The target is a glycosyl transferase family 28 C-terminal domain-containing protein from unclassified Bacteroidota.

Target sequence: MDIYRNVAVISGLEPHRTILQERLLKLFARKAEKSLIVEGKPADTVRHRQIYGVDVVSHLDDTDLAFVLQNADNIYCRSGYSTLMDLYALGINRATLIPTPGQTEQEYLAEYFANKGFEVMKQWEV

Starting minibinder sequence: MKIYLLRVRLKDGETLKILVIEEDGVYEFPFAYREGGPPKFHIERARDFEDIRRKLSEIVDVESIEIIAEVDRN

Folding the sequences together gives this model.
């Protein structure tokens, strides 16, 4: 598994999953450092492709996901309970949380963790 | 501070994961739970793990609580 300076782990339902992916793809395409987007689309076959120099994978198993997150400089993800638990379980204390618009739980969790040193961006600000 | 990941087993067989953040003897746990409707968000504070169980039991029917991960952030 390669090391990526910028990593996004996307989760949740459409259309917001795709909207966030497209915004992060544009953001990452401008960066000089190697970047990865994990689509949050589990299936029988892992799909890997490159778009404008950004690696995009459908999903990662737990071992590979832990590796890419623990070696990243910049992490972008939703502010869901499971995602936040995974970050803390891996000892990760740096991420930009992007709550799903209209998902009250994610919005409250993002506000809570902003006071704990995480960055927060609204989806339209990405 | 210390961060704990709890697995909470409910009497109906459902399980939940809960983050607990401990700082200076104060345990804080943001918690959301859905029971037949939109999820409701709670931020609770406790003195110790026994107090966490008591406060969780006011919201959900707790059968057991297990610490499955712990991180010490300095």
């Amino acid at each position: 598994m390669d090391i990526y300076r910028n990593v996004a782990v996307i989760s949740g339902l459409e259309p917001h999953r795709t909207i966030l992916q497209e915004r992060l793809l544009k953001l990452f395409a401008r960066k000089a450092e190697k970047s990865l987007i994990v689509e949050g689309k589990p299936a029988d076959t892992v799909r890997h492709r490159q778009i404008y120099g950004v690696d995009v994978v459908s999903h990662l198993d737990d071992t590979d996901l832990a590796f890419v997150l623990q070696n990243a400089d910049n992490i972008y993800c939703r502010s869901g309970y499971s995602t936040l638990m995974d970050l803390y379980a891996l000892g990760i204390n740096r991420a930009t949380l992007i709550p799903t618009p209209g998902q009250t739980e994610q919005e409250y969790l993002a506000e809570y963790f902003a006071n704990k040193g995480f960055e927060v961006m609204k989806q339209w600000e990405v | 501070m210390k961060i704990y990941l709890l697995r909470v087993r409910l009497k109906d067989g459902e399980t939940l994961k809960i983050l607990v953040i401990e700082e200076d003897g104060v345990y804080e746990f943001p918690f959301a739970y859905r029971e037949g409707g939109p999820p409701k968000f709670h931020i609770e504070r406790a003195r110790d793990f026994e107090d966490i169980r008591r406060k969780l039991s006011e919201i959900v029917d707790v059968e057991s609580i297990e610490i499955i991960a712990e991180v010490d952030r300095n």

All structures and binding effects described here are computed predictions, not measurements.

## Mutant 1: I21M

Problem: Should I21M be avoided?

Solution: Yes, predicted binding drops. The swap replaces a branched side chain in the binder's second strand with a flexible one. Neither version can be placed reliably on the target, so contacts cannot explain the drop. The starting design remains the current lead.

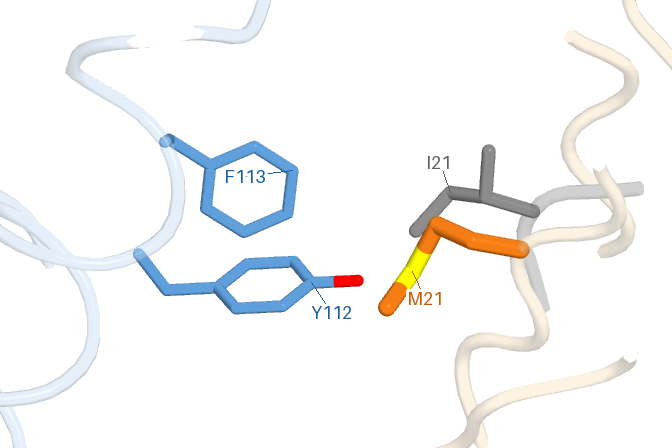
I21M near target Tyr112 and Phe113, with the old side chain gray, the new one orange and target residues blue. Here and below, any dashes link polar atoms that lie close in one sampled model; a bond that most other predictions lack is treated as absent in the text.

## Mutant 2: R73D

Problem: Is the R73D mutant expected to bind the target worse?

Solution: No, about equally, by prediction. Reversing the charge at this binder loop position leaves the binding mode as uncertain as before, and Arg73 stays.

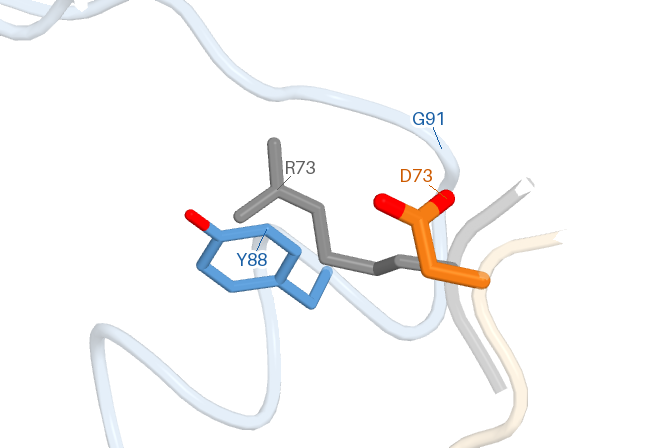
R73D near target Tyr88 and Gly91, with the old binder laid onto the new pose.

## Mutant 3: L19M

Problem: How does L19M change predicted affinity for the target?

Solution: It probably leaves it unchanged. Trading one hydrophobic side chain for another in the second strand still yields no dependable placement, and the binder keeps Leu19.

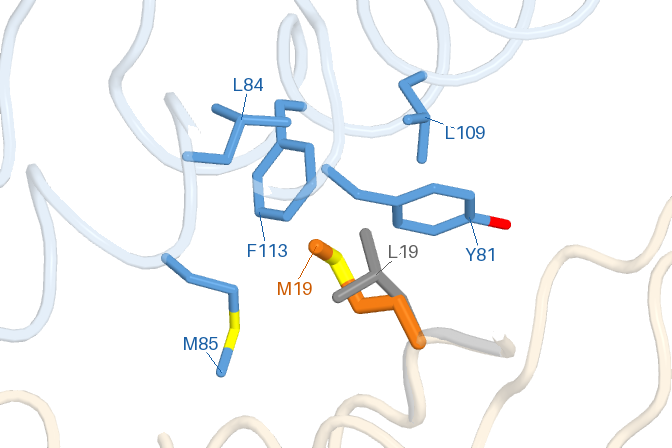
L19M near target Tyr81, Leu84, Met85, Leu109 and Phe113, with the old binder laid onto the new pose.

## Mutant 4: L5M

Problem: Does L5M weaken or strengthen the binder's modelled grip?

Solution: Neither, the modelled grip is essentially unchanged. With either residue in the first strand, the binder's position on the target is unresolved. The swap is set aside.

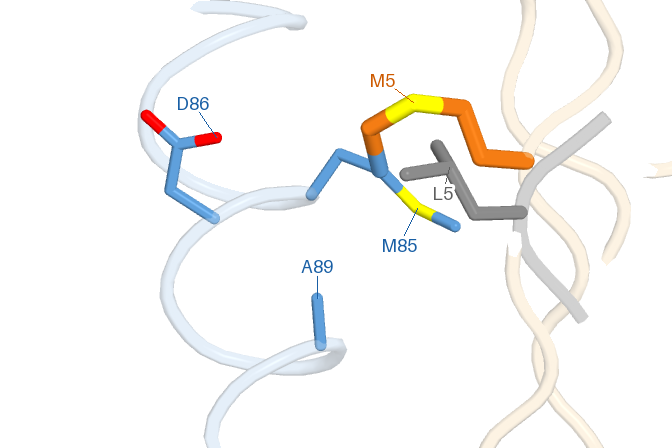
L5M near target Met85, Asp86 and Ala89.

## Mutant 5: A32M

Problem: Is A32M predicted to strengthen binding?

Solution: Yes, stronger binding is predicted. The binder now settles into a well-defined position, with Met32 in its third strand resting against target Thr104 and Tyr108. The longer side chain may offer a foothold that alanine cannot at this stage. This mutant becomes the current lead.

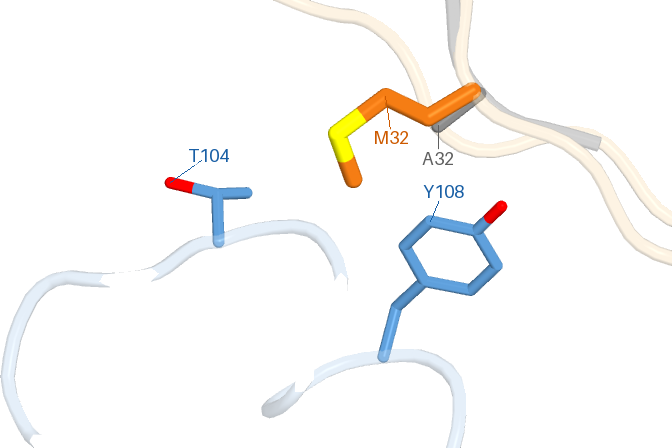
A32M near target Thr104 and Tyr108, with the old binder laid onto the new pose.

## Mutant 6: R73Y

Problem: Suppose you are considering ordering R73Y. Is it expected to bind better or worse than the current lead?

Solution: Far better; predicted binding improves greatly. In the binder's loop, Arg73 touches only target Tyr88. Tyr73 keeps that contact, adds target Gly91 and Asn93, and hydrogen-bonds to Asn93. A broad ring with a polar tip seems to suit this junction of helix and loop. The swap is kept.

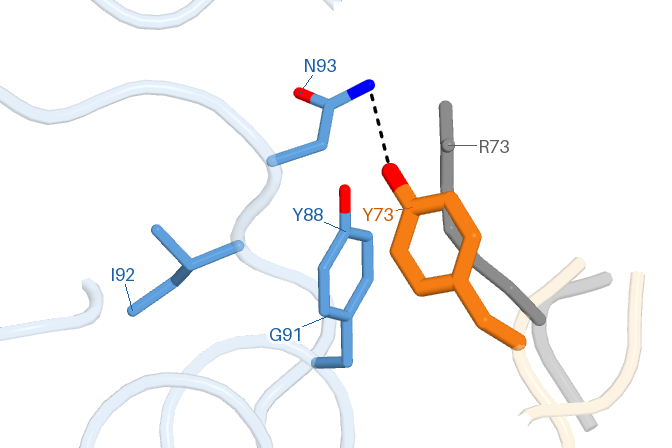
R73Y near target Tyr88, Gly91, Ile92 and Asn93.

## Mutant 7: Y73Q

Problem: Should Y73Q be avoided?

Solution: Yes, computed binding drops. Binder Gln73 still meets target Tyr88 but loses Gly91 and Asn93, including the hydrogen bond. Glutamine can also form hydrogen bonds, so the ring's shape and reach probably matter. Tyr73 stays.

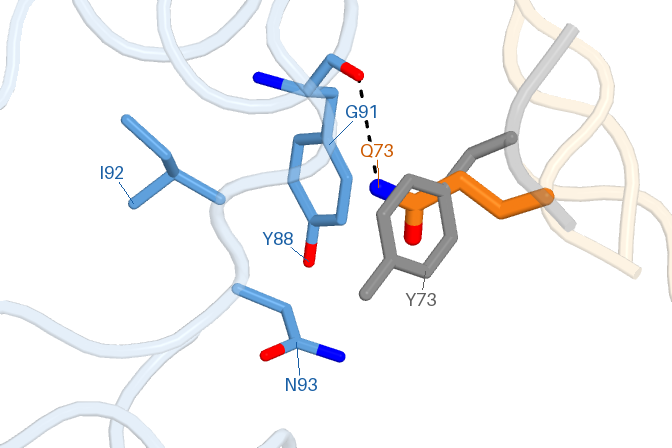
Y73Q near target Tyr88, Gly91, Ile92 and Asn93.

## Mutant 8: E28Q

Problem: Is the E28Q mutant expected to bind the target worse?

Solution: Yes, predicted binding is far worse. Glu28, in the binder's third strand, lies against target Tyr112, hydrogen-bonds to it and forms a salt bridge with target Lys116. With Gln28, the binder has no reliable placement. The two side chains are similar in size, which points to the negative charge as important here. Glu28 stays.

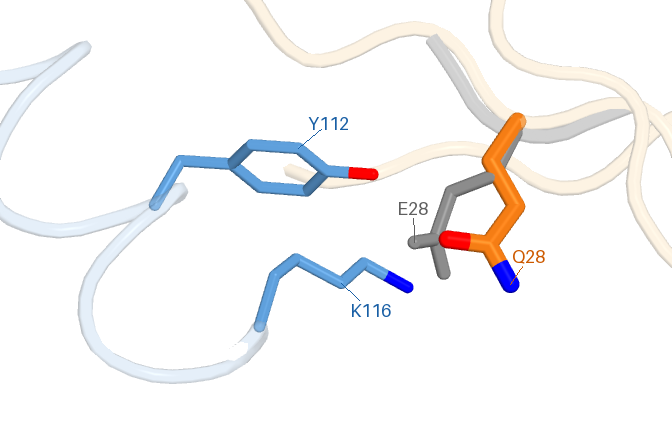
E28Q near target Tyr112 and Lys116, with the mutant laid onto the earlier pose.

## Mutant 9: P30I

Problem: How does P30I change predicted affinity for the target?

Solution: It probably raises it. Both residues touch target Tyr112 from the binder's third strand. Elsewhere, binder Lys17 loses its backbone hydrogen bond to target Tyr81, and binder Glu28 loses its salt bridge, so the contacts do not explain the gain. Isoleucine may simply fit a strand better than proline, which lacks a backbone NH. The swap is kept.

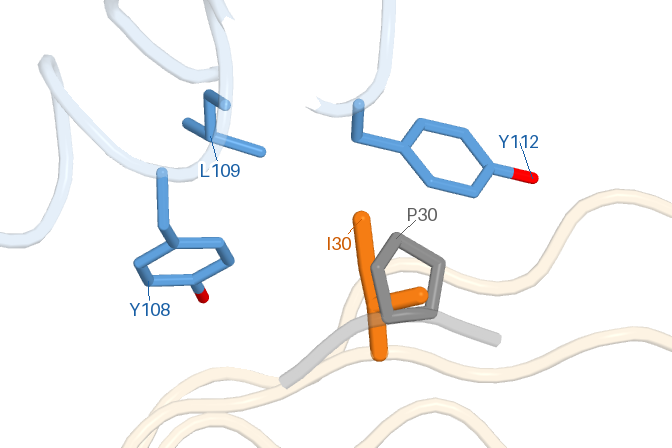
P30I near target Tyr108, Leu109 and Tyr112.

## Mutant 10: I3T and I21F

Problem: Do I3T and I21F together weaken or strengthen the modelled grip?

Solution: They are predicted to strengthen it. In the binder's first strand, Ile3 touches target Met85 and Tyr88, while the smaller Thr3 keeps only Tyr88. In the second, Ile21 meets target Tyr112 and Phe113, whereas Phe21 spans Tyr88, Tyr112 and Lys116.

The binder also shifts. Its Leu5 trades target Tyr81 for Ala89, and its Met1 leaves target Tyr88. Its Lys17 moves its packing from target Tyr81 to Met85 and regains the backbone bond to Tyr81. The new ring may help by bridging two tyrosines, but neither swap is tested alone. Both carry forward.

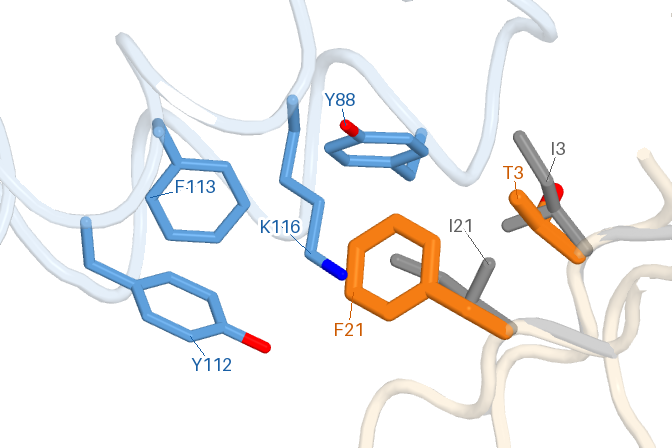
I21F and I3T near target Tyr88, Tyr112, Phe113 and Lys116, with the old binder laid onto the new pose.

## Mutant 11: F21R and A69W

Problem: Are F21R and A69W together predicted to strengthen binding?

Solution: No, they are predicted to weaken it greatly. Binder Arg21 makes no lasting contact where Phe21 does. In the fifth strand, Ala69 only grazes target Ala89, while Trp69 meets target Asp62, Ala66, Asp86, Ala89 and Leu90 and hydrogen-bonds to the Asp62 backbone.

The binder shifts, its Arg7 forming a salt bridge with target Asp62 and its Lys17 touching and hydrogen-bonding to target Ser82. However, binder Thr3 leaves target Tyr88, and binder Leu19 leaves target Met85 and Phe113. The new contacts apparently cannot replace this packing, though neither swap can be blamed alone. Both are dropped.

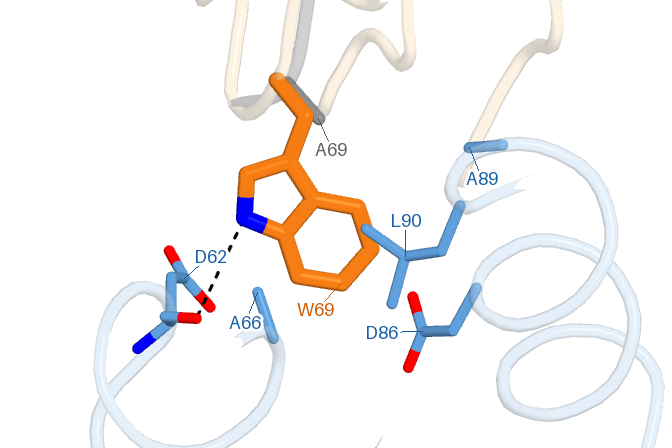
A69W near target Asp62, Ala66, Asp86, Ala89 and Leu90, with the old binder laid onto the new pose.

## Mutant 12: M32A

Problem: If you order M32A, should you expect better or worse binding than with the current lead?

Solution: Neither, predicted binding is about the same. Binder Met32 now rests on target Tyr81, and Ala32 does too. Methionine's earlier advantage seems to have faded as the interface has changed. The current lead retains Met32.

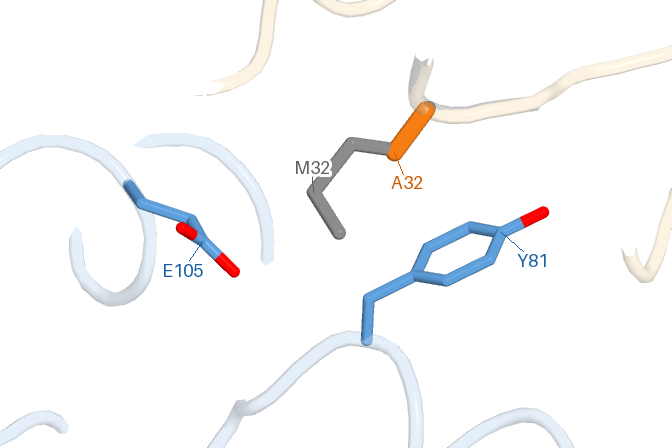
M32A near target Tyr81 and Glu105.

## Mutant 13: K17M

Problem: Should K17M be avoided?

Solution: Yes, predicted binding drops. In the binder's second strand, both residues touch target Met85 and make a backbone hydrogen bond to target Tyr81, so local contacts give no explanation. Farther away, binder Tyr73 loses a hydrogen bond to the backbone of target Gly91, which may contribute. Lys17 stays.

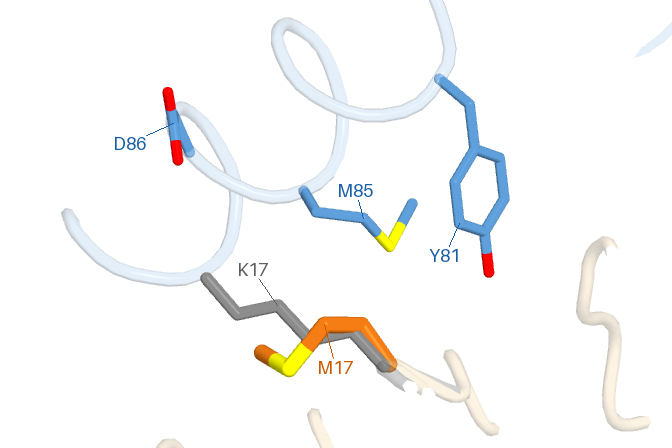
K17M near target Tyr81, Met85 and Asp86.

## Mutant 14: F21I and A69I

Problem: Is the mutant with F21I and A69I expected to bind the target worse?

Solution: Yes, worse binding is predicted. Binder Ile21 keeps target Lys116 but loses Tyr88 and Tyr112. Binder Ile69 sits more fully against target Ala89 than alanine does, while binder Lys17 leaves target Met85. Losing the aromatic ring is a plausible cause, but the two effects cannot be separated. Neither swap is kept.

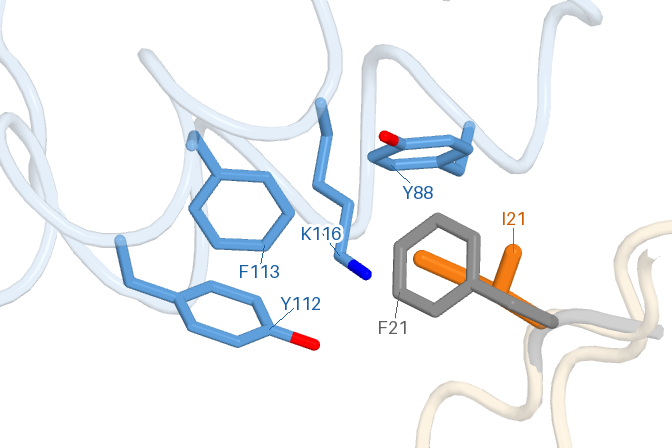
F21I near target Tyr88, Tyr112, Phe113 and Lys116.

## Mutant 15: I18V and I43V

Problem: How do I18V and I43V together change predicted affinity?

Solution: They probably raise it. Binder position 18, in the second strand, only brushes target Tyr81 either way. In the fourth strand, Ile43 touches target Tyr108 and Tyr112, and Val43 keeps just Tyr112. No new contact explains the gain; smaller side chains may ease crowding at either position. Both swaps carry forward.

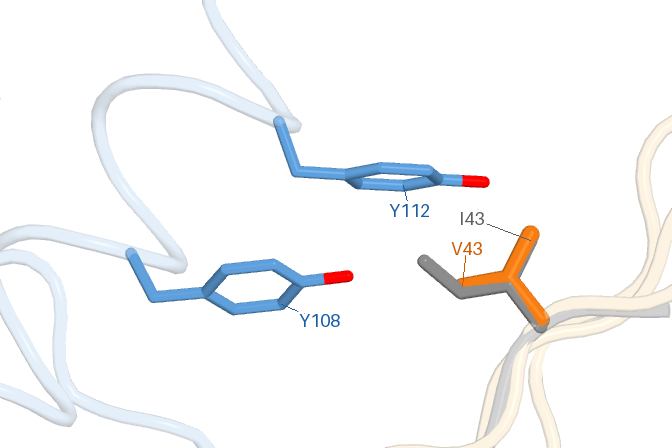
I43V near target Tyr108 and Tyr112.

## Mutant 16: I30L

Problem: Does I30L weaken or strengthen the modelled grip?

Solution: Neither, the modelled grip is essentially unchanged. Binder Leu30 keeps target Tyr112, adds Tyr81 and Phe113, and makes a backbone hydrogen bond to Tyr81. Meanwhile, binder Phe41 trades target Glu105 for Tyr112, and binder Phe21 loses Tyr112. The gains and losses may cancel. Ile30 stays.

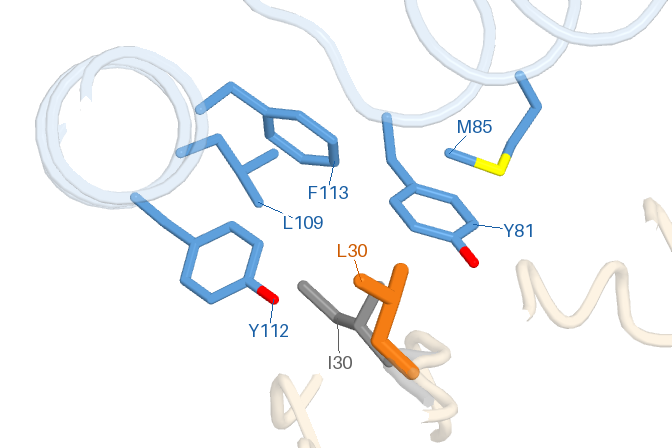
I30L near target Tyr81, Met85, Leu109, Tyr112 and Phe113.

## What this target wants

The best design is mutant 15, which carries I3T, I18V, I21F, P30I, A32M, I43V and R73Y. It has a confidently modelled interface and is predicted to bind far better than the start.

Final sequence: MKTYLLRVRLKDGETLKVLVFEEDGVYEFIFMYREGGPPKFHVERARDFEDIRRKLSEIVDVESIEIIAEVDYN

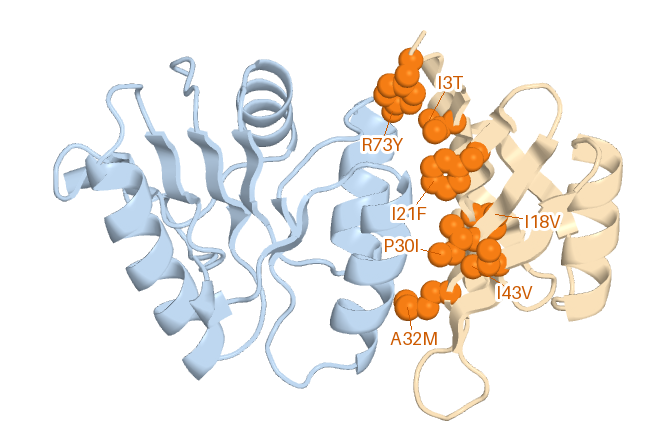
The final complex, with the target pale blue, the binder pale orange and side chains that differ from the start as orange spheres.

The predictions favor largely hydrophobic binder strands laid across the target's tyrosine-rich helices. Binder Leu19 covers target Met85, Tyr88 and Phe113, while aromatic Phe21 spans target Tyr88, Tyr112 and Lys116. Binder Phe41 covers target Tyr81, Glu105, Tyr108 and Leu109, although no swap tests it. The binder's branched Ile30 and Val43 meet target Tyr112, with leucine serving about equally at 30.

Around this patch, the predictions favor a negative Glu28 on the binder facing target Tyr112 and Lys116, Tyr73 against the target's loop at Gly91 and Asn93, and lysine over methionine at binder position 17. Binder position 32 accepts methionine or alanine once the interface is established.

They disfavor glutamine at binder positions 28 and 73, proline at 30, and replacing Phe21 while enlarging Ala69. Extra contacts alone do not ensure better predicted binding, especially when they come at the cost of the central hydrophobic packing.